Designing a minibinder against a bacterial response regulator domain

The target is a bacterial protein containing a response regulatory domain, a fold commonly found in two-component signalling. Its site centres on a helix with exposed hydrophobic side chains, flanked by loops that carry positive charges.

The target sequence is: MDGKHVVLVGHCGPDSFILTHAVRSAVPDAHVSLNTDEKQLWQSPADLLLVNRVLDGWYEDDSGLRLIREARKRGVPAMLISNFPEAQTEAEQAGASPGFGKSEVRSDKARRAIRSALGLEESGDADA

The starting binder, a helical protein of 63 residues, is: SEEARKLALELLARPRKQGASREELFEMAKEMYEKYKDDKELADAIIEAYMIMLKAVGGDYND

A model of the two together, with the target as the first chain:
Amino acid sequence: MDGKHVVLVGHCGPDSFILTHAVRSAVPDAHVSLNTDEKQLWQSPADLLLVNRVLDGWYEDDSGLRLIREARKRGVPAMLISNFPEAQTEAEQAGASPGFGKSEVRSDKARRAIRSALGLEESGDADA
Amino acid sequence: SEEARKLALELLARPRKQGASREELFEMAKEMYEKYKDDKELADAIIEAYMIMLKAVGGDYND
Repeated sequence: MDGKHVVLVGHCGPDSFILTHAVRSAVPDAHVSLNTDEKQLWQSPADLLLVNRVLDGWYEDDSGLRLIREARKRGVPAMLISNFPEAQTEAEQAGASPGFGKSEVRSDKARRAIRSALGLEESGDADA
Repeated sequence: SEEARKLALELLARPRKQGASREELFEMAKEMYEKYKDDKELADAIIEAYMIMLKAVGGDYND
């Protein structure tokens, strides 16, 4: 009923700041939080994970793609945050929603990707 | 708007000209953002200006 819960997984402070704005621009009432500890990641419900390609924090390893695969197994929607097209392809093959990189973070593509992954559709965005 | 972009760039330009570190730019951008976040156009412009200045300051560190 309330807003969607979007979790930023394994991002440094500056990237978390930029991504929080991107998520709220796409979904103004979203609840955005930062995860830096793998033990806590799966203990709270999340509607979407924005997973860094190289994780910053307390994780089993630094692989965002590993967490994408884990999210798929758990049925939690996720996307990879990376400028590398090959990494994005690998994430999508593992079941992730299409992601975006920091170079695209303020684009209409990124806004649509976030909304689509949350099931909010691409029907004219802010107007509809 | 163009006014919001000009203001955001002006507010962040002084620290860059003074050789501010990446950490100092981050803290200043956060303060500006929290101060103006209810103005969506200005909030977006602050993020844009921050990203521009971060690239200029940390261009050797971001690939």

All structures and binding outcomes here are computed predictions, with no laboratory measurement behind them.

At the start, the binder's second and third helices cover the target's Gly13, Pro14, Phe17, Ile18 and His21, and reach Val105 and Arg106 in a nearby loop. Each mutant carries two edits to the binder and is compared with the working design, meaning the best one so far.

What happens with glutamate 24 to alanine and glycine 58 to aspartate? These positions, in the second and third helices respectively, have no steady contact with the target. Predicted binding is improved, and this mutant becomes the working design. Neither new residue makes a steady contact either, so the gain may come from within the binder, where alanine favours a helix and aspartate is less flexible than glycine.

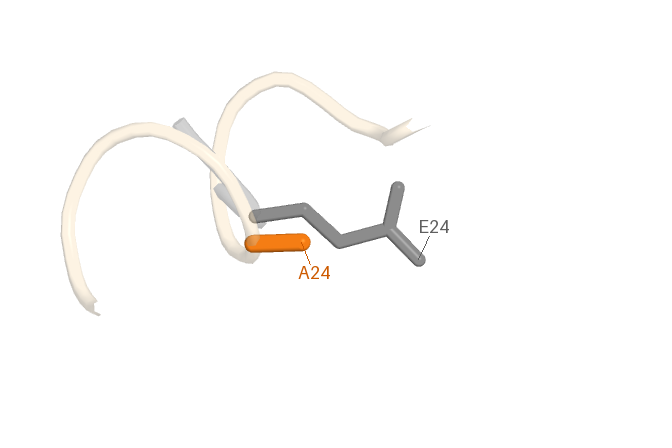
Glutamate 24 to alanine, with no target residue near enough to draw; close-ups show old side chains in gray, new ones in orange and target residues in blue. In every panel, a dashed line is a polar contact in that particular model; a bond that most other predictions lack is treated as absent in the text.

How about phenylalanine 26 to isoleucine with tyrosine 33 to tryptophan? In the second helix, Phe26 covers the target's Gly13, Pro14 and Phe17, while Tyr33 lies against target Phe17 and His21 and hydrogen bonds to the histidine. The pair is predicted to destabilize the complex. Trp33 keeps those contacts and adds target Arg24, but Ile26 only grazes Pro14. Binder Ala29 and Asp63 also lose their packing with target Phe17 and Arg53. New polar contacts elsewhere apparently cannot make up for the looser fit.

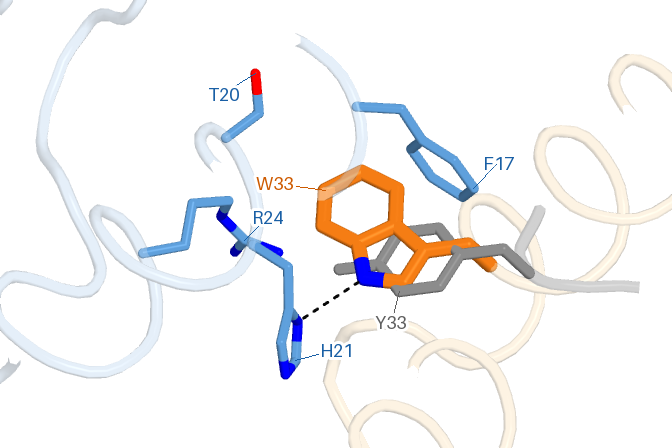
Tyrosine 33 to tryptophan, beside target Phe17, Thr20, His21 and Arg24.

What comes of proline 15 to alanine and leucine 54 to methionine? Pro15, in the first helix, has no lasting target contact, and Leu54, in the third, just brushes the target's Ile18. These edits are predicted to stabilize the complex, and both are carried forward. Neither replacement steadily touches the target, so contacts do not explain the gain. Removing a proline may steady the first helix.

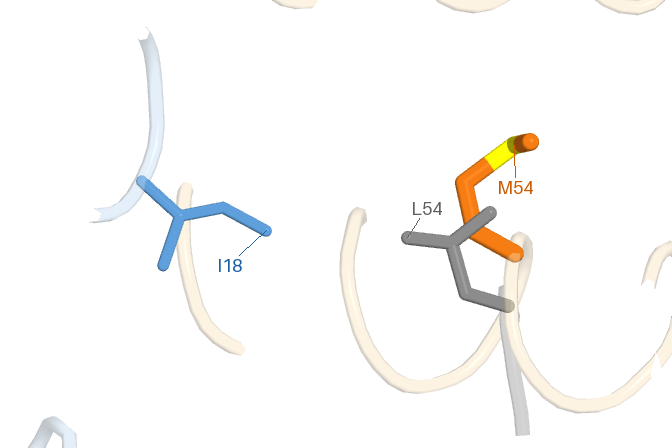
Leucine 54 to methionine, near target Ile18.

What follows from phenylalanine 26 to alanine and asparagine 62 to aspartate? Phe26 covers the target patch around Pro14, and Asn62, in the binder's tail, hydrogen bonds through its backbone to target Lys102. Predicted binding is sharply reduced, and the model cannot place the binder reliably. Aspartate has the same backbone as asparagine, so the likelier cause is that alanine leaves the hydrophobic patch uncovered.

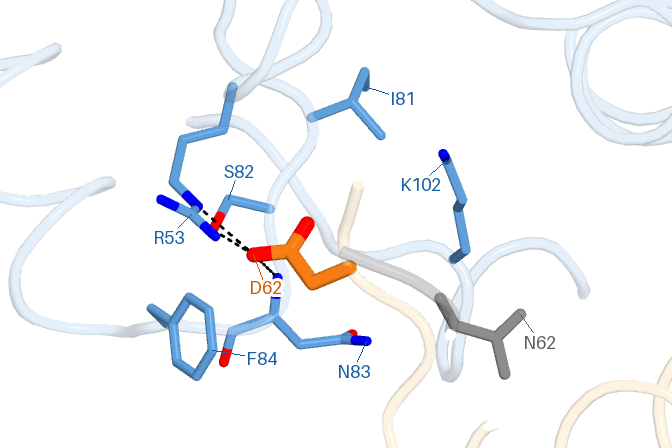
Asparagine 62 to aspartate, with target Arg53, Ile81, Ser82, Asn83, Phe84 and Lys102.

How does the binder respond to lysine 30 to aspartate and aspartate 44 to glycine? Lys30, in the second helix, rests on the target's Phe17. Asp44, in the third, hydrogen bonds to target His21 and forms a salt bridge with Arg106. The mutant is predicted to destabilize the complex severely, and no dependable arrangement emerges. Aspartate lacks the long carbon chain that lysine lays against a ring, while glycine offers no polar side chain and tends to weaken helices. Either could be responsible.

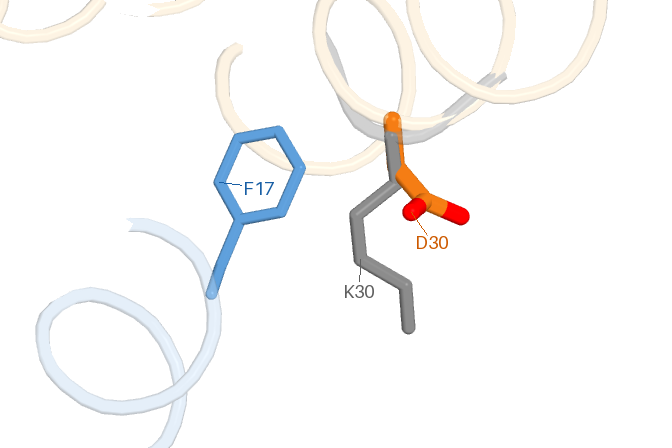
Lysine 30 to aspartate near target Phe17, with the mutant laid onto the earlier design's pose.

What about lysine 40 to tyrosine and methionine 51 to valine, both in the third helix? Lys40 has no steady partner, whereas Met51 nestles among the target's Ile18, Val105 and Arg106. Predicted binding falls steeply. Tyr40 picks up target His21 and Ser25, hydrogen bonding to the serine, but Val51 reaches only Ile18. Valine is probably too short to span the space between the target's helix and loop.

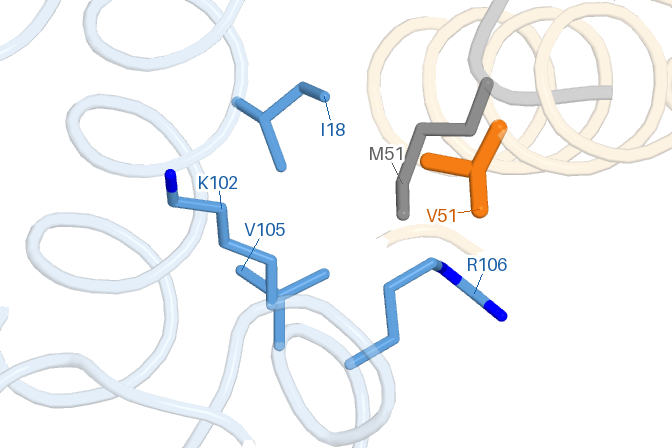
Methionine 51 to valine, with target Ile18, Lys102, Val105 and Arg106.

What is the effect of phenylalanine 26 to leucine with alanine 29 to leucine? The original residues sit one helical turn apart, and both touch the target's Phe17, with Phe26 also covering Gly13 and Pro14. Together the edits are predicted to destabilize the complex greatly. Neither leucine holds a steady contact, although binder Met54 now meets target Pro14. A bulky residue in alanine's small space may push this stretch of helix away from the target.

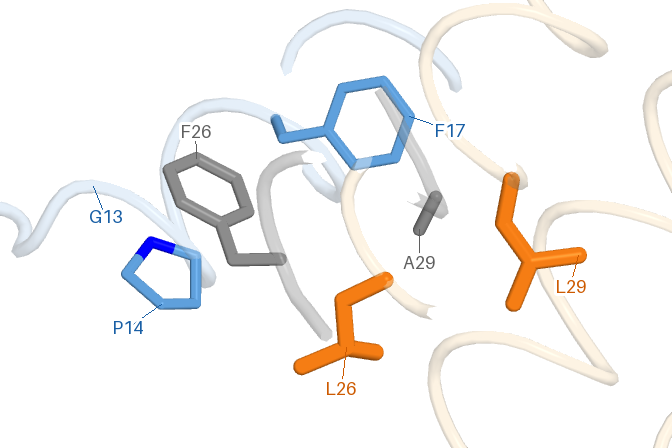
Phenylalanine 26 to leucine and alanine 29 to leucine, with target Gly13, Pro14 and Phe17.

Where do alanine 29 to arginine and tyrosine 33 to phenylalanine lead? Both starting residues press against the target's Phe17, and Tyr33 also packs against and hydrogen bonds to target His21. Predicted binding is much reduced, leaving the binder's position uncertain. Arginine may crowd the space beside the target's ring, and phenylalanine lacks the hydroxyl for that hydrogen bond. The two effects cannot be separated here.

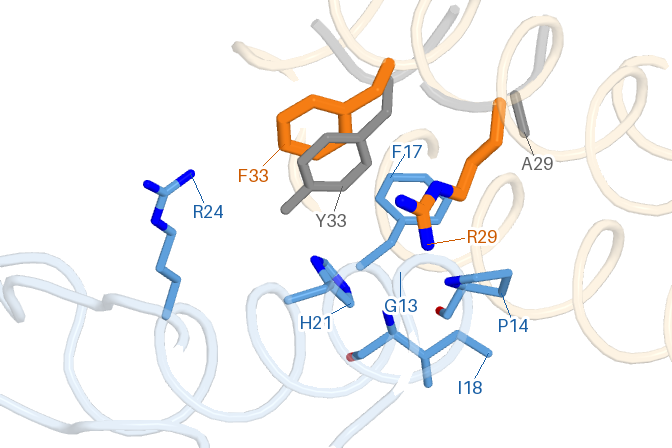
Tyrosine 33 to phenylalanine and alanine 29 to arginine, laid onto the earlier design's pose, with target Gly13, Pro14, Phe17, Ile18, His21 and Arg24.

What if glutamate 48 to tyrosine accompanies methionine 51 to valine? In the third helix, Glu48 lies along the target's Arg106 and forms a salt bridge with it, while Met51 touches that arginine, Val105 and Ile18. The prediction is a large loss of binding. Tyr48 still leans on Arg106 but cannot pair with its charge, and binder Arg5 now brings a like charge close to it. Val51 again reaches only Ile18, adding to the suspicion that this position needs length.

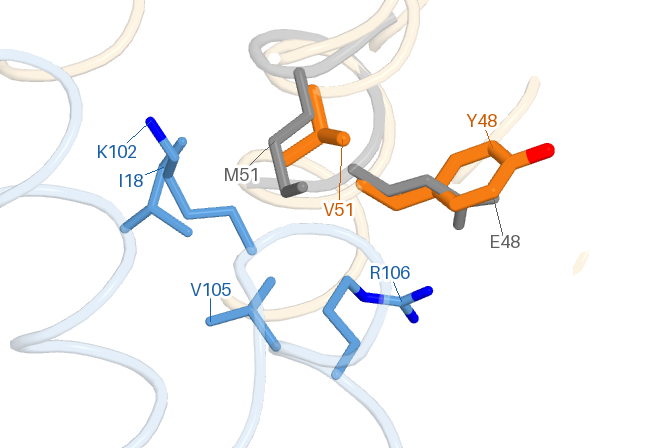
Methionine 51 to valine and glutamate 48 to tyrosine, with target Ile18, Lys102, Val105 and Arg106.

How do tyrosine 33 to tryptophan and aspartate 63 to proline fare? Tyr33 engages the target's Phe17 and His21. Asp63, at the tip of the tail, forms a salt bridge with target Arg53, hydrogen bonds to Ser82 and the backbone of Asn83, and packs against Ser82 and Phe84. This mutant is predicted to destabilize the complex heavily, with no trustworthy placement. Tryptophan kept its contacts in an earlier mutant, which makes the loss of the tail's acidic side chain a plausible contributor.

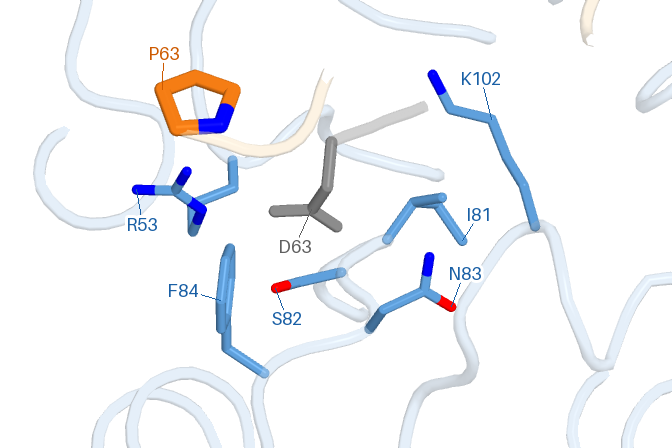
Aspartate 63 to proline, laid onto the earlier design's pose, with target Arg53, Ile81, Ser82, Asn83, Phe84 and Lys102.

What do glutamate 27 to lysine and lysine 40 to glutamate do? These positions, in the second and third helices, make no steady target contact. Predicted binding is essentially unchanged, and the working design stays as it is. The new residues find no regular partners either, and the two reversals leave the net charge the same, which may explain the small effect.

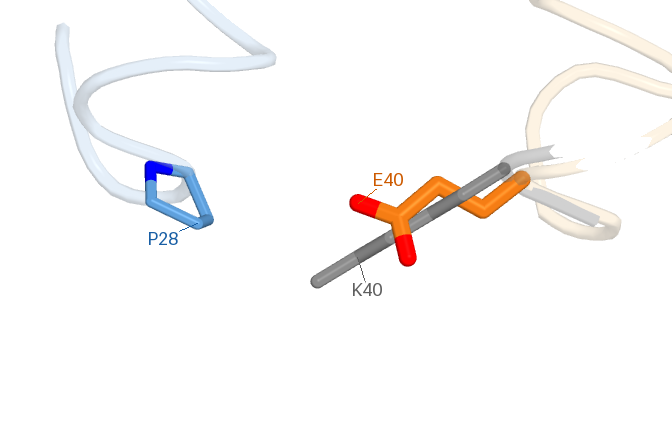
Lysine 40 to glutamate, near target Pro28.

And phenylalanine 26 to leucine with lysine 40 to glutamate? Phe26 lies over the target's Gly13, Pro14 and Phe17, and Lys40 has no steady partner. The combination is predicted to stabilize the complex and becomes the working design. Leu26 keeps phenylalanine's contacts, and Glu40 hydrogen bonds to target Ser25. Neither edit appears alone, so the credit cannot be assigned. Still, leucine fits here with Ala29 intact, which points to Leu29 as the trouble in the double leucine mutant.

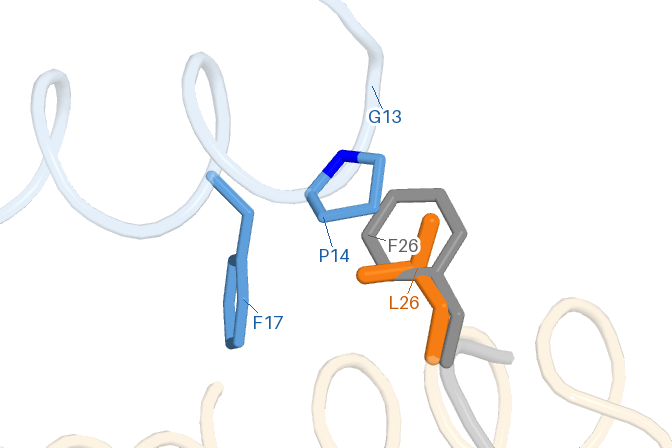
Phenylalanine 26 to leucine, with target Gly13, Pro14 and Phe17.

What happens with alanine 29 to asparagine and tyrosine 50 to phenylalanine? Ala29 touches the target's Phe17, and Tyr50, in the third helix, spreads across target Pro14, Phe17 and Ile18. Predicted binding drops dramatically, and the model settles on no reliable complex. Phenylalanine keeps the ring, so suspicion falls on asparagine, another residue larger than alanine at position 29. A role for tyrosine's hydroxyl remains possible.

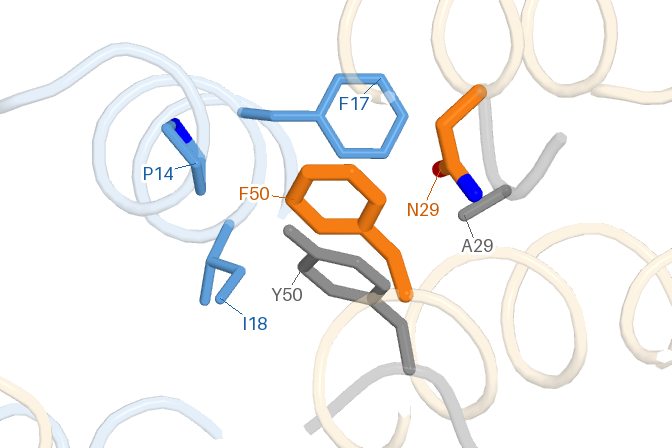
Tyrosine 50 to phenylalanine and alanine 29 to asparagine, with target Pro14, Phe17 and Ile18.

How about lysine 30 to phenylalanine with tyrosine 33 to isoleucine? Both original residues flank the target's Phe17, and Tyr33 also hydrogen bonds to target His21. The edits are predicted to destabilize the complex strongly, and the docking becomes uncertain. Isoleucine cannot make that hydrogen bond, and a rigid ring may fit less easily than flexible lysine.

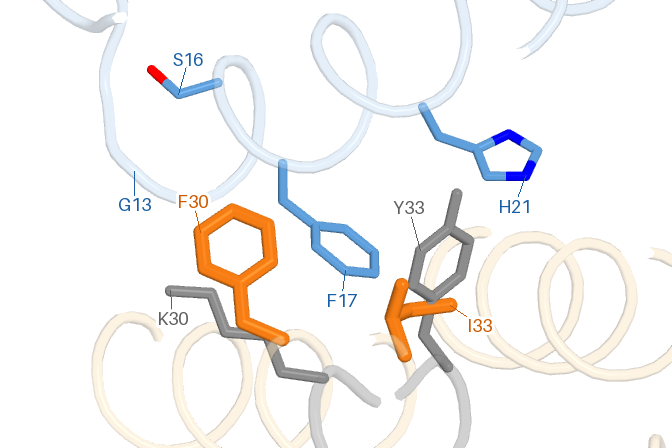
Tyrosine 33 to isoleucine and lysine 30 to phenylalanine, with target Gly13, Ser16, Phe17 and His21.

What comes of alanine 43 to serine and tyrosine 50 to glutamate? Along the third helix, Ala43 only skims the target's His21, while Tyr50 covers target Pro14, Phe17 and Ile18. Predicted binding is greatly reduced, with no convincing bound structure. Serine is a modest change, so the likelier problem is glutamate, which replaces a broad ring with a charge facing hydrophobic surface.

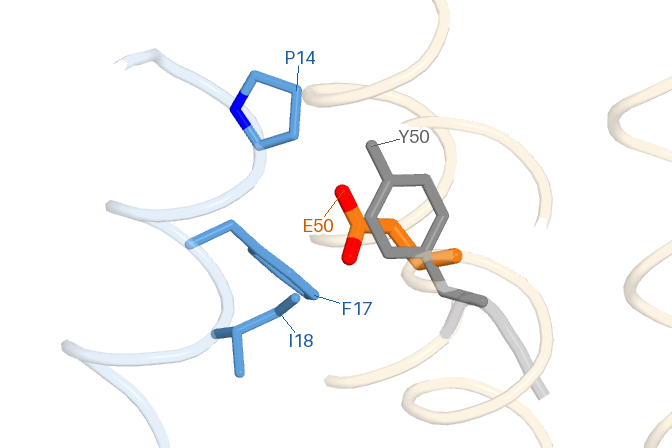
Tyrosine 50 to glutamate, with target Pro14, Phe17 and Ile18.

What do lysine 30 to aspartate and aspartate 44 to glycine do in the current working design? As before, Lys30 meets the target's Phe17, and Asp44 links target His21 and Arg106. Once more the pair is predicted to destabilize the complex severely and leaves no reliable placement. Leu26 and Glu40 apparently cannot compensate.

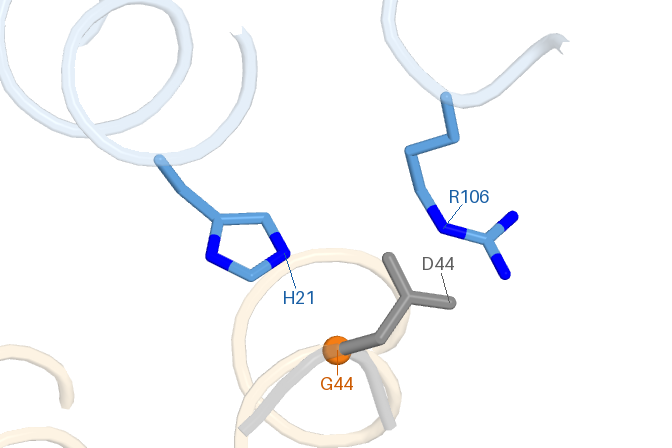
Aspartate 44 to glycine, laid onto the earlier design's pose, with target His21 and Arg106.

What is the effect of tyrosine 33 to histidine and aspartate 63 to isoleucine? Tyr33 contacts the target's Phe17 and His21, and Asp63 ties the tail to target Arg53, Ser82, Asn83 and Phe84. Predicted binding is reduced. His33 keeps the Phe17 contact and the hydrogen bond to His21 but no longer packs against the latter. Ile63 has no steady contact, and binder Glu40 loses its bond to target Ser25. The smaller ring and the detached tail may both contribute.

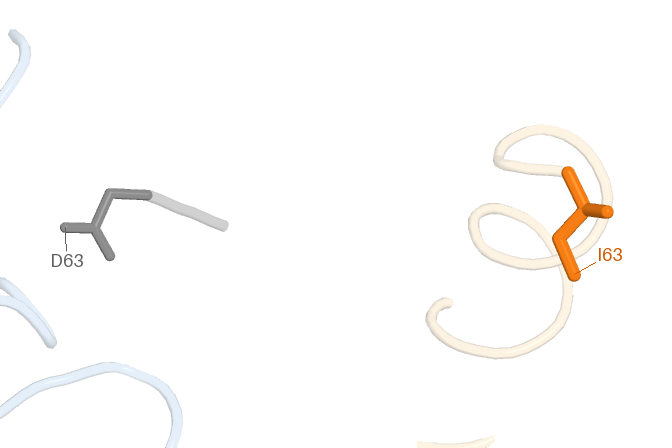
Aspartate 63 to isoleucine, with the old binder laid onto the new pose and no target residue near enough to draw.

The best design overall is therefore the one that gained Leu26 and Glu40, on top of Ala24, Asp58, Ala15 and Met54. Its predicted binding is greatly improved over the start, and its interface is modelled with confidence.

Its sequence is: SEEARKLALELLARARKQGASREALLEMAKEMYEKYKDDEELADAIIEAYMIMMKAVDGDYND

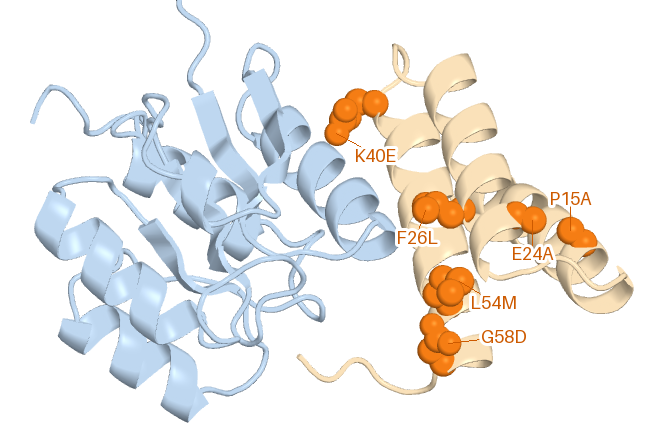
The whole final complex, with the target in pale blue, the binder in pale orange and side chains that differ from the start as orange spheres.

Because the edits come in pairs, preferences at single positions are inferences. The predictions favor a close hydrophobic fit around the target's Pro14, Phe17 and Ile18. On the binder, that means leucine or phenylalanine at 26, a small alanine at 29, lysine's long chain at 30, isoleucine at 47 and tyrosine at 50. Position 51 appears to need methionine's reach to join target Ile18 with Val105 and Arg106.

Around this core, the predictions favor polar partners on the binder: Tyr33 and Asp44 for the target's His21, Asp44 and Glu48 for its Arg106, and possibly Glu40 for its Ser25. In the tail, Tyr61 rests on target Lys102, and Asp63 supplies an acid for target Arg53 and the loop around Ser82. Positions without direct contacts can also raise predicted binding. The changes to avoid are enlarging binder position 29, shrinking 26 to alanine or 51 to valine, putting a charge at 50, replacing Tyr33, and removing the acids that face the target's arginines.